# A helical minibinder on a PerC family regulator

The surface this binder covers is a short stretch of helix and loop near the N-terminus of a PerC family transcriptional regulator from Citrobacter werkmanii. It mixes aromatic and aliphatic side chains with polar and acidic ones.

Target sequence: MMSTSQAIICFLKQSIGEFYSAREISELNDLRLSRVHSTLSRLKKTGCIVVIGERTNYRFSYGNQPDTEKDMNTQKITLKMTLAEQLEQKGFYRRAASVWGEALRFAVNNESQRKMLVRRQEKAIQMGCYKNKYIHNL

Starting binder, a two-helix design of 63 residues: SRLERAMADLERLQAQQRSVYEQIKRVGGGGKERKELLEEFRRIKREITEQMEKVEKAIKEAQ

Folding the sequences together gives this model.
């Protein structure tokens, strides 16, 4: 049985680039709304989800939340990560690797984030190489 | 190829789920039609999870 947190993250990862309200997440995944609200609040604090919208119409997606005026680089990284994950879901691994590399250019002062981006880029490169070799060897 | 078929199947499922989601947004209230669409959405969600595992397995086997 997946936890509510695992269920929400898994769902949002399947739908990179889509933004859902808490009510939609509750309804689409058959989760209790009160539990969705508390879980989204916790996930926001960890930086796993992006929140957009106004007071009564917040929407959520997978990715890092852009913060204040000083976080333009974080916003660019979030957009690039979202695109790269979409490309990976579609099997475009070489394009995804390029996009992971673009995100890395903006992660200048966050060593943990840089390590994560490098790993994602390396994995995408590896997946692209395997795909090409398999197709060629047929 | 097996990998190309697995990826195409994944993309087909994702497009189907998006279509169902758009239908859910157009159907107001909590009627029977909306409940059936929600069940369909969740069924496709499970299929996508399974298909993503198949894609990952196909990639590993190509090593």
């Amino acid at each position: 049985m997946m936890s509510t947190s695992q269920a929400i993250i898994c769902f949002l990862k399947q739908s990179i680039g889509e933004f859902y309200s808490a009510r939609e997440i509750s309804e689409l995944n058959d989760l209790r709304l009160s539990r969705v609200h508390s879980t989204l609040s916790r996930l926001k604090k960890t930086g796993c989800i992006v929140v957009i919208g106004e007071r009564t119409n917040y929407r959520f997606s997978y990715g890092n939340q852009p913060d204040t005026e000083k976080d333009m680089n974080t916003q660019k990284i979030t957009l690039k990560m979202t695109l790269a994950e979409q490309l990976e879901q579609k099997g475009f691994y070489r394009r995804a690797a390029s996009v992971w590399g673009e995100a890395l250019r903006f992660a200048v002062n966050n060593e943990s984030q840089r390590k994560m981006l490098v790993r994602r880029q390396e994995k995408a490169i590896q997946m692209g190489c395997y795909k090409n070799k398999y197709i060629h060897n047929l | 190829s097996r990998l190309e078929r697995a990826m195409a199947d994944l993309e087909r499922l994702q497009a189907q789920q998006r279509s169902v989601y758009e239908q859910i947004k157009r159907v107001g209230g909590g009627g029977k039609e909306r409940k059936e669409l929600l069940e369909e959405f969740r069924r496709i969600k499970r299929e996508i999870t399974e298909q993503m595992e198949k894609v990952e397995k196909a990639i590993k086997e190509a090593q």

All structures and binding effects here are computed estimates, untested by experiment. Each mutant is built from and compared with the parent, the best design up to that point.

## Helix 1 and the target's aromatic residues

Would Q17R, in binder helix 1, be a gain or a loss for predicted binding?

Result: A gain. Glutamine only grazes target S15, whereas arginine lies against target F11 and hydrogen-bonds to target Q14 and S15 as the binder repositions. Its long stem and polar tip seem to suit an aromatic ring beside polar partners. This mutant becomes the parent.

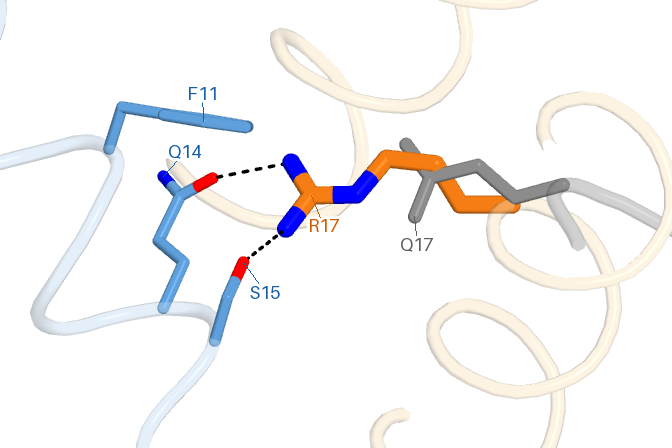
Q17R with target F11, Q14 and S15; close-ups show the old side chain in gray, the new one in orange and target residues in blue. Here and below, any dashes link polar atoms that lie close in one sampled model; the description keeps to bonds found in a majority of the models.

True or false: L3V, Y21F and I59F together weaken predicted binding.

Result: False; it hardly moves, and the parent stays. Binder positions 3 and 59 make no lasting contact before or after. Phenylalanine 21 loses tyrosine's hydrogen bond to target E24 but still rests against target Y20, E24 and L28, suggesting that the hydroxyl is dispensable.

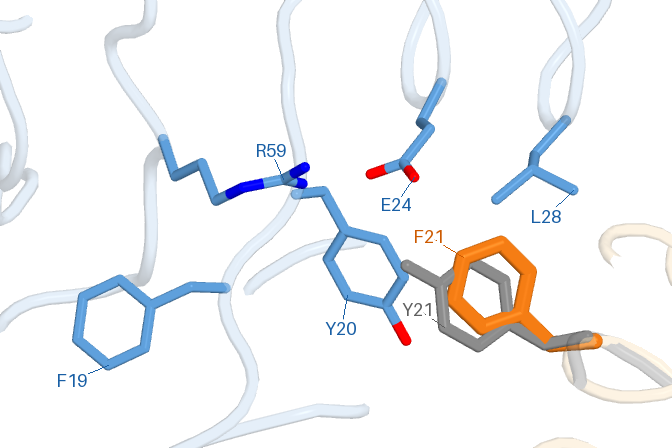
Y21F with target Y20, E24 and L28.

Would the mutant with Y21H, E36R and K57E be a stronger or a weaker candidate?

Result: Stronger, the prediction suggests. Histidine's smaller, polar ring keeps the contacts with target Y20 and L28 and the hydrogen bond to E24. Binder positions 36 and 57 reverse charge without engaging the target. No single change can take the credit, and all three enter the parent.

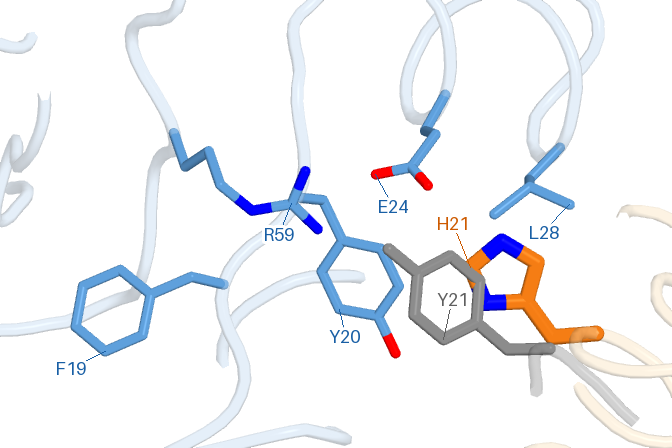
Y21H with target Y20, E24 and L28.

## Around the target's Q14

What is your call on M52K, in binder helix 2: keep, cut or indifferent?

Result: Cut; predicted binding worsens sharply. Methionine lies against target Q14, which lysine only brushes. The binder shifts, its R17 loses contacts with target F11 and Q14, and its K25 and R34 approach the like-charged target R59 and R23. An uncharged side chain probably fits better here.

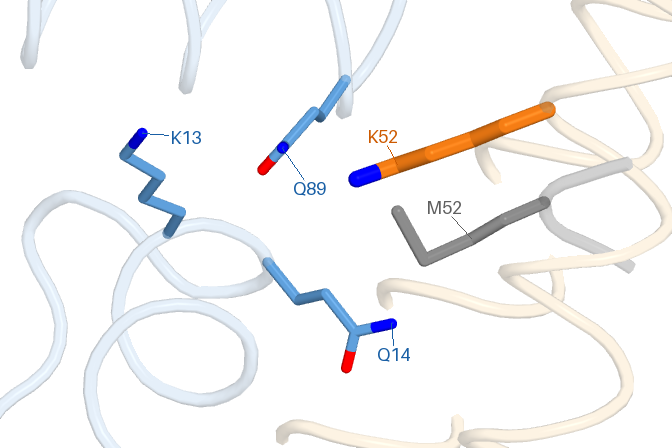
M52K with target K13 and Q14.

Does R17H tend to improve or spoil modelled binding?

Result: It spoils it badly. The mutant cannot be placed reliably on the target, so its contacts are unknown. Histidine may be too short to span target F11, Q14 and S15 as arginine does.

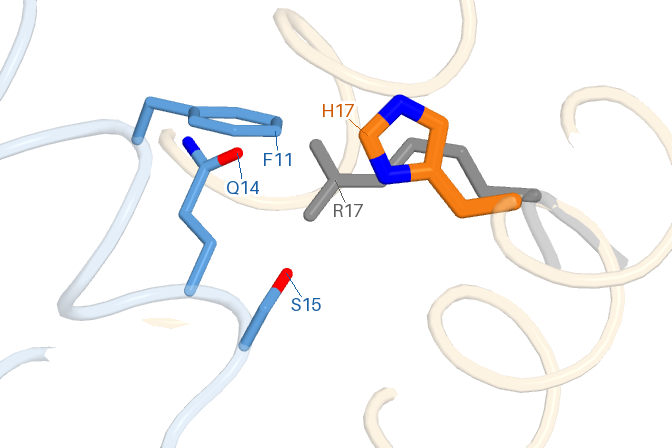
R17H laid onto the parent's pose, with target F11, Q14 and S15.

Would I48R, in helix 2, be a gain or a loss for predicted binding?

Result: A loss. Isoleucine sits against target Q14, while arginine scarcely reaches it. The binder moves, its R17 leaves target F11, and its K25 nears the positive target R59. As at position 52, a nonpolar contact seems preferable to a long, charged side chain.

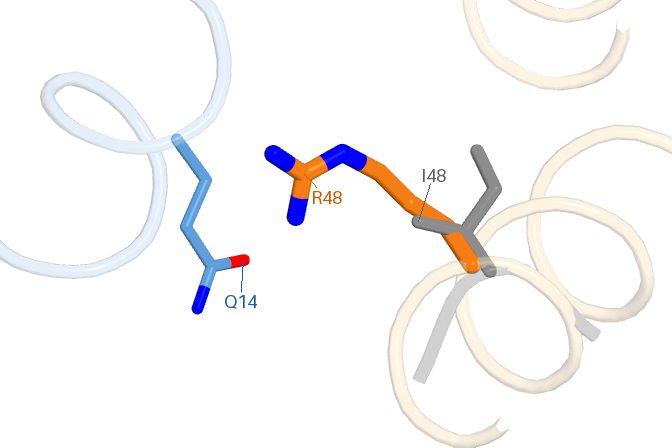
I48R with target Q14.

## Along helix 2

True or false: L38Q makes the design a weaker binder in the model.

Result: True, much weaker. Leucine nestles against target E27 and L28. Glutamine keeps the L28 contact and hydrogen-bonds to E27, but the binder shifts and its H21 and R42 lose contacts with L28. The new bond apparently cannot make up for the disturbed fit.

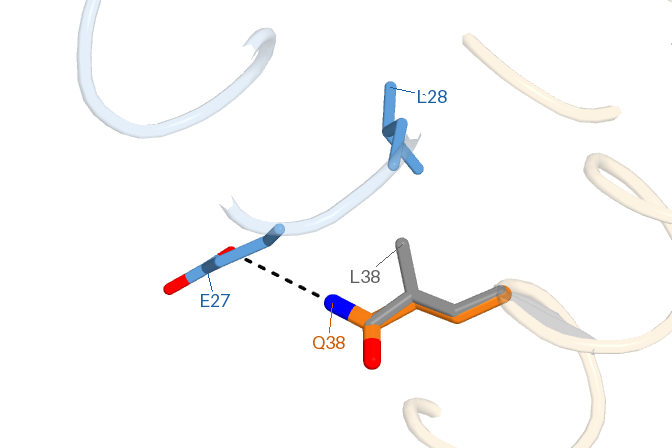
L38Q with target E27 and L28.

Would A62T, at the end of helix 2, give a stronger or a weaker candidate?

Result: Neither; the predictions are about equal, so the parent stays. Alanine touches target Y130, outside the main patch, and threonine has no persistent partner. That peripheral contact seems to contribute little.

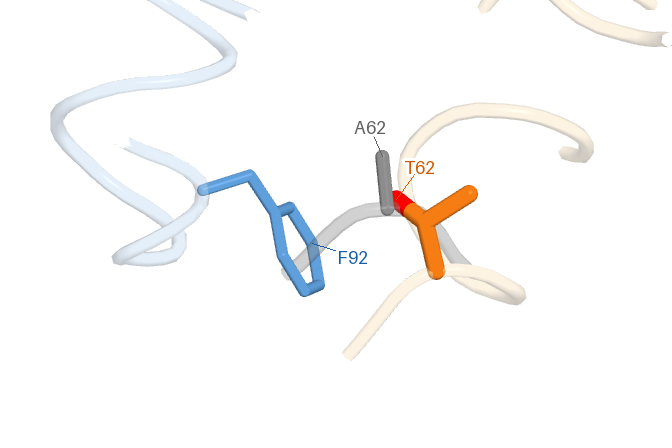
A62T with target F92.

Keep, cut or indifferent: what about K45N, midway along helix 2?

Result: Cut; modelled binding falls steeply. Lysine hydrogen-bonds to target N29, while the shorter asparagine only skims target F11, Q14 and N29. Binder R17 also leaves F11 and forms a salt bridge with target E18. Asparagine seems to give up a bond without finding a firm replacement.

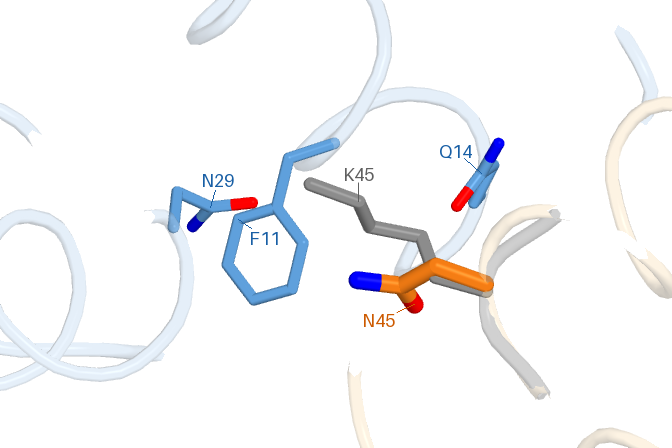
K45N with target F11, Q14 and N29.

## Both helices against the F11 and L28 patch

Do R17Q, K45S and E47L together tend to improve or spoil predicted binding?

Result: They spoil it considerably. Glutamine 17 only brushes target Q14 and S15, and binder R18 loses its salt bridge to target E18. Serine 45 trades target N29 for hydrogen bonds to target Q14, while position 47 stays out of contact. Undoing the helpful Q17R is a plausible cause, though this mutant cannot separate the changes.

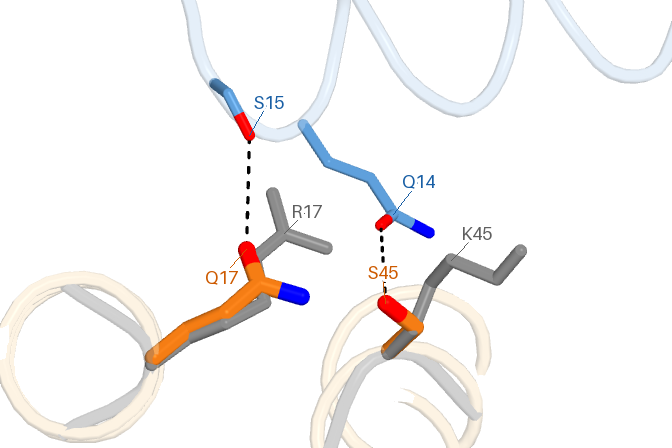
R17Q and K45S with target Q14 and S15.

Would E11S, R17H and Q63M together be a gain or a loss?

Result: A large predicted loss, with no dependable placement on the target. In the parent, binder E11 only grazes target K90, and binder Q63, at the chain's end, has no regular partner. R17H has a similar effect alone, so it may well be enough to explain this one.

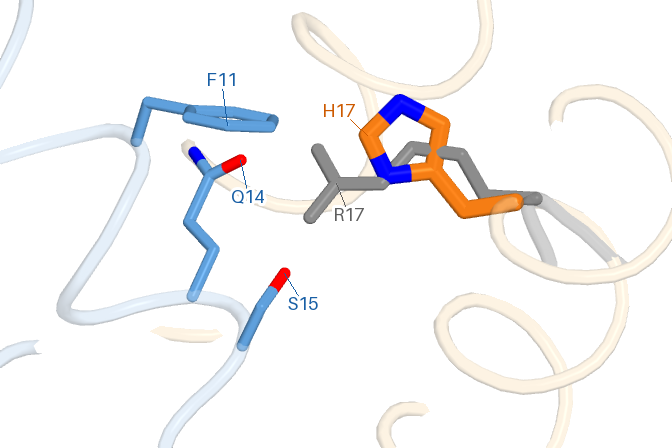
R17H laid onto the parent's pose, with target F11, Q14 and S15.

True or false: L38M weakens predicted binding.

Result: True, and by a wide margin. Methionine still lies against target E27 and L28, yet binder H21 loses L28, and binder R42 loses its bond to the L28 backbone and its contact with target D30. Since both polar glutamine and nonpolar methionine fare poorly, leucine's branched shape probably matters.

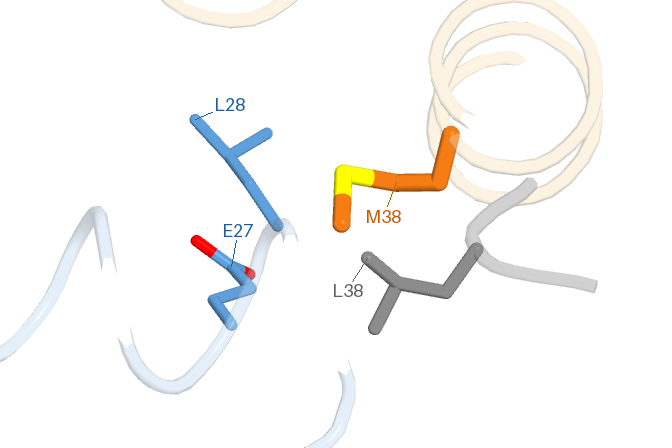
L38M with target E27 and L28.

Would the R17Y mutant be a stronger or a weaker candidate?

Result: Far weaker, by prediction. A tyrosine ring might seem a natural partner for target F11, but no trustworthy bound arrangement emerges. It presumably lacks the flexibility and the multiple hydrogen-bond donors that let arginine also reach target Q14 and S15.

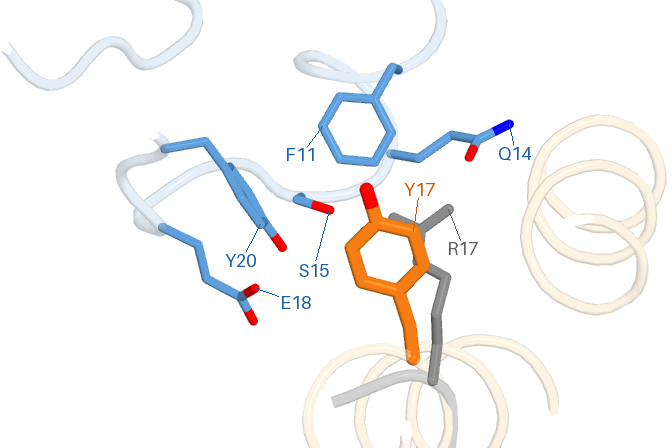
R17Y laid onto the parent's pose, with target F11, Q14 and S15.

What is your call on changing the binder's own Q14, in helix 1, with Q14E?

Result: Cut; predicted binding drops heavily. Binder Q14 hydrogen-bonds to the backbone of target Q14, whereas glutamate finds no stable partner. Binder R17 and M52 also lose their nonpolar contacts with target F11 and Q14, respectively. Glutamate has the same size but lacks the amide's hydrogen-bond donor, a likely reason.

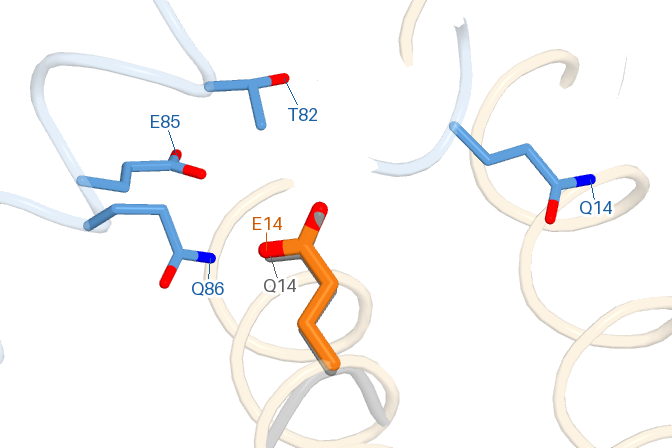
Binder Q14E with target Q14, T82, E85 and Q86.

## The rim and center of the interface

Does A62Q tend to improve or spoil modelled binding?

Result: It seems to do neither, and the parent stays. Like threonine, glutamine gives up alanine's contact with target Y130 and forms no lasting new one, again suggesting a tolerant position.

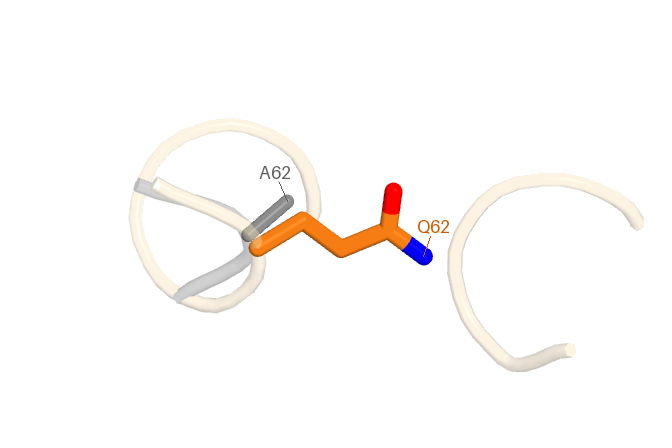
A62Q, with no target residue near enough to be drawn.

Would K45S alone be a gain or a loss for predicted binding?

Result: A gain. Lysine's bond to target N29 gives way to a backbone hydrogen bond between position 45 and target Q14 as the binder resettles. Serine may be small enough to allow a close approach that asparagine does not. This mutant becomes the parent, and it points to the other changes as the trouble in the earlier trio containing K45S.

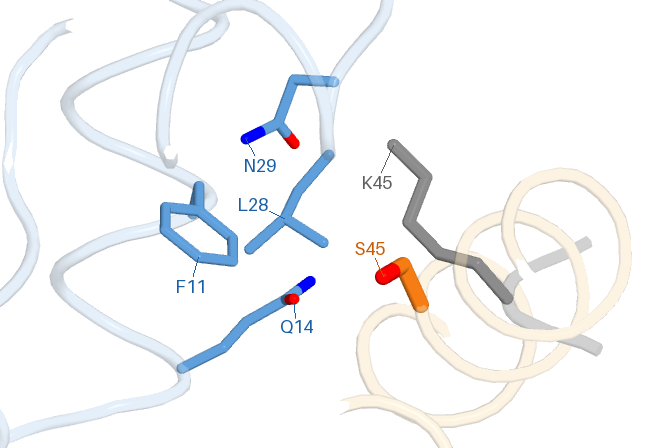
K45S with target F11, Q14, L28 and N29.

True or false: H21F, R42Q and A62E together weaken predicted binding.

Result: True, severely. Binder R42 hydrogen-bonds to the backbone of target E27 and L28 and lies against D30; glutamine retains only the L28 bond. Phenylalanine 21 keeps target Y20 and L28 and adds E24, while position 62 is out of contact before and after. Losing arginine's reach and charge beside acidic residues is a reasonable suspect, but that change is not tested alone.

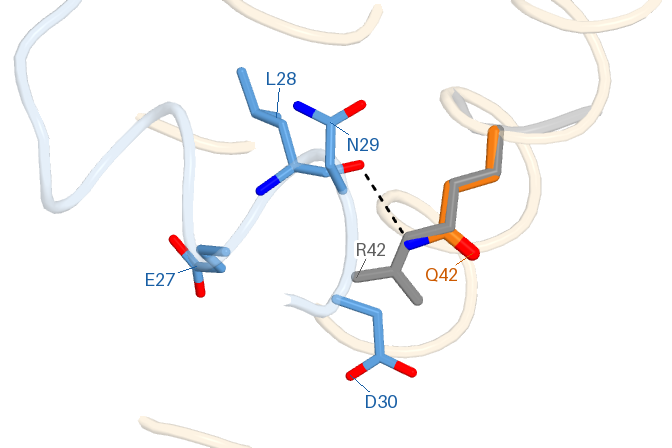
R42Q with target E27, L28, N29 and D30.

Would the R17V mutant be a stronger or a weaker candidate?

Result: Much weaker, the model indicates. Valine holds none of arginine's contacts with target F11, Q14 and S15, probably because it is short and has no polar tip. Binder H21 and S45 gain hydrogen bonds to target E24 and Q14, respectively, but these do not appear to compensate.

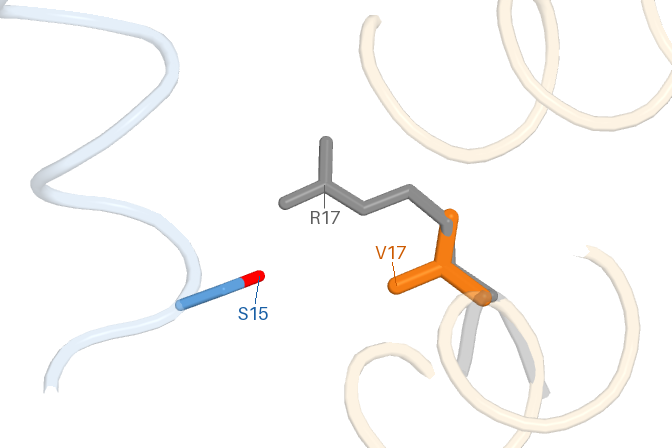
R17V with target S15.

## What this target wants

The best design overall carries Q17R, Y21H, E36R, K45S and K57E. It is predicted to bind far better than the starting design, with a confidently modelled interface.

Final sequence: SRLERAMADLERLQAQRRSVHEQIKRVGGGGKERKRLLEEFRRISREITEQMEKVEEAIKEAQ

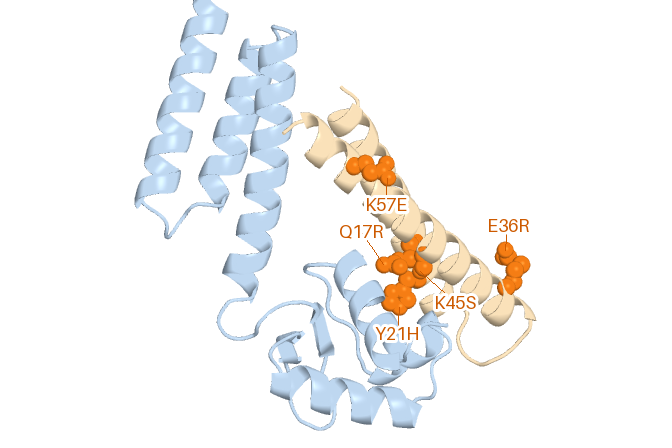
The final complex, with the target in pale blue, the binder in pale orange and the side chains that differ from the start as orange spheres.

On helix 1, the predictions favor arginine at binder position 17, bridging target F11, Q14 and S15; glutamine, histidine, tyrosine and valine all fall short. They favor glutamine over glutamate at binder position 14, bonded to the target backbone. Position 21 holds a ring against target Y20 and L28, though histidine's own benefit is unresolved.

On helix 2, they favor leucine at 38 against target E27 and L28, a small serine at 45, and nonpolar isoleucine and methionine at 48 and 52 against target Q14. Arginine at 42 looks worth keeping, on less direct evidence, while position 62 appears tolerant.

The remaining contacts persist from start to finish but are never varied: salt bridges from binder R18 and R34 to target E18 and E27, respectively, binder F41 against target F11 and L28, and a hydrogen bond from binder T49 to target Q14.

The predictions argue against positive charges at binder positions 48 and 52, asparagine at 45, and glutamine or methionine at 38. They also counsel caution with conservative swaps in this patch, where a similar side chain can shift the binder and cost its neighbors their contacts.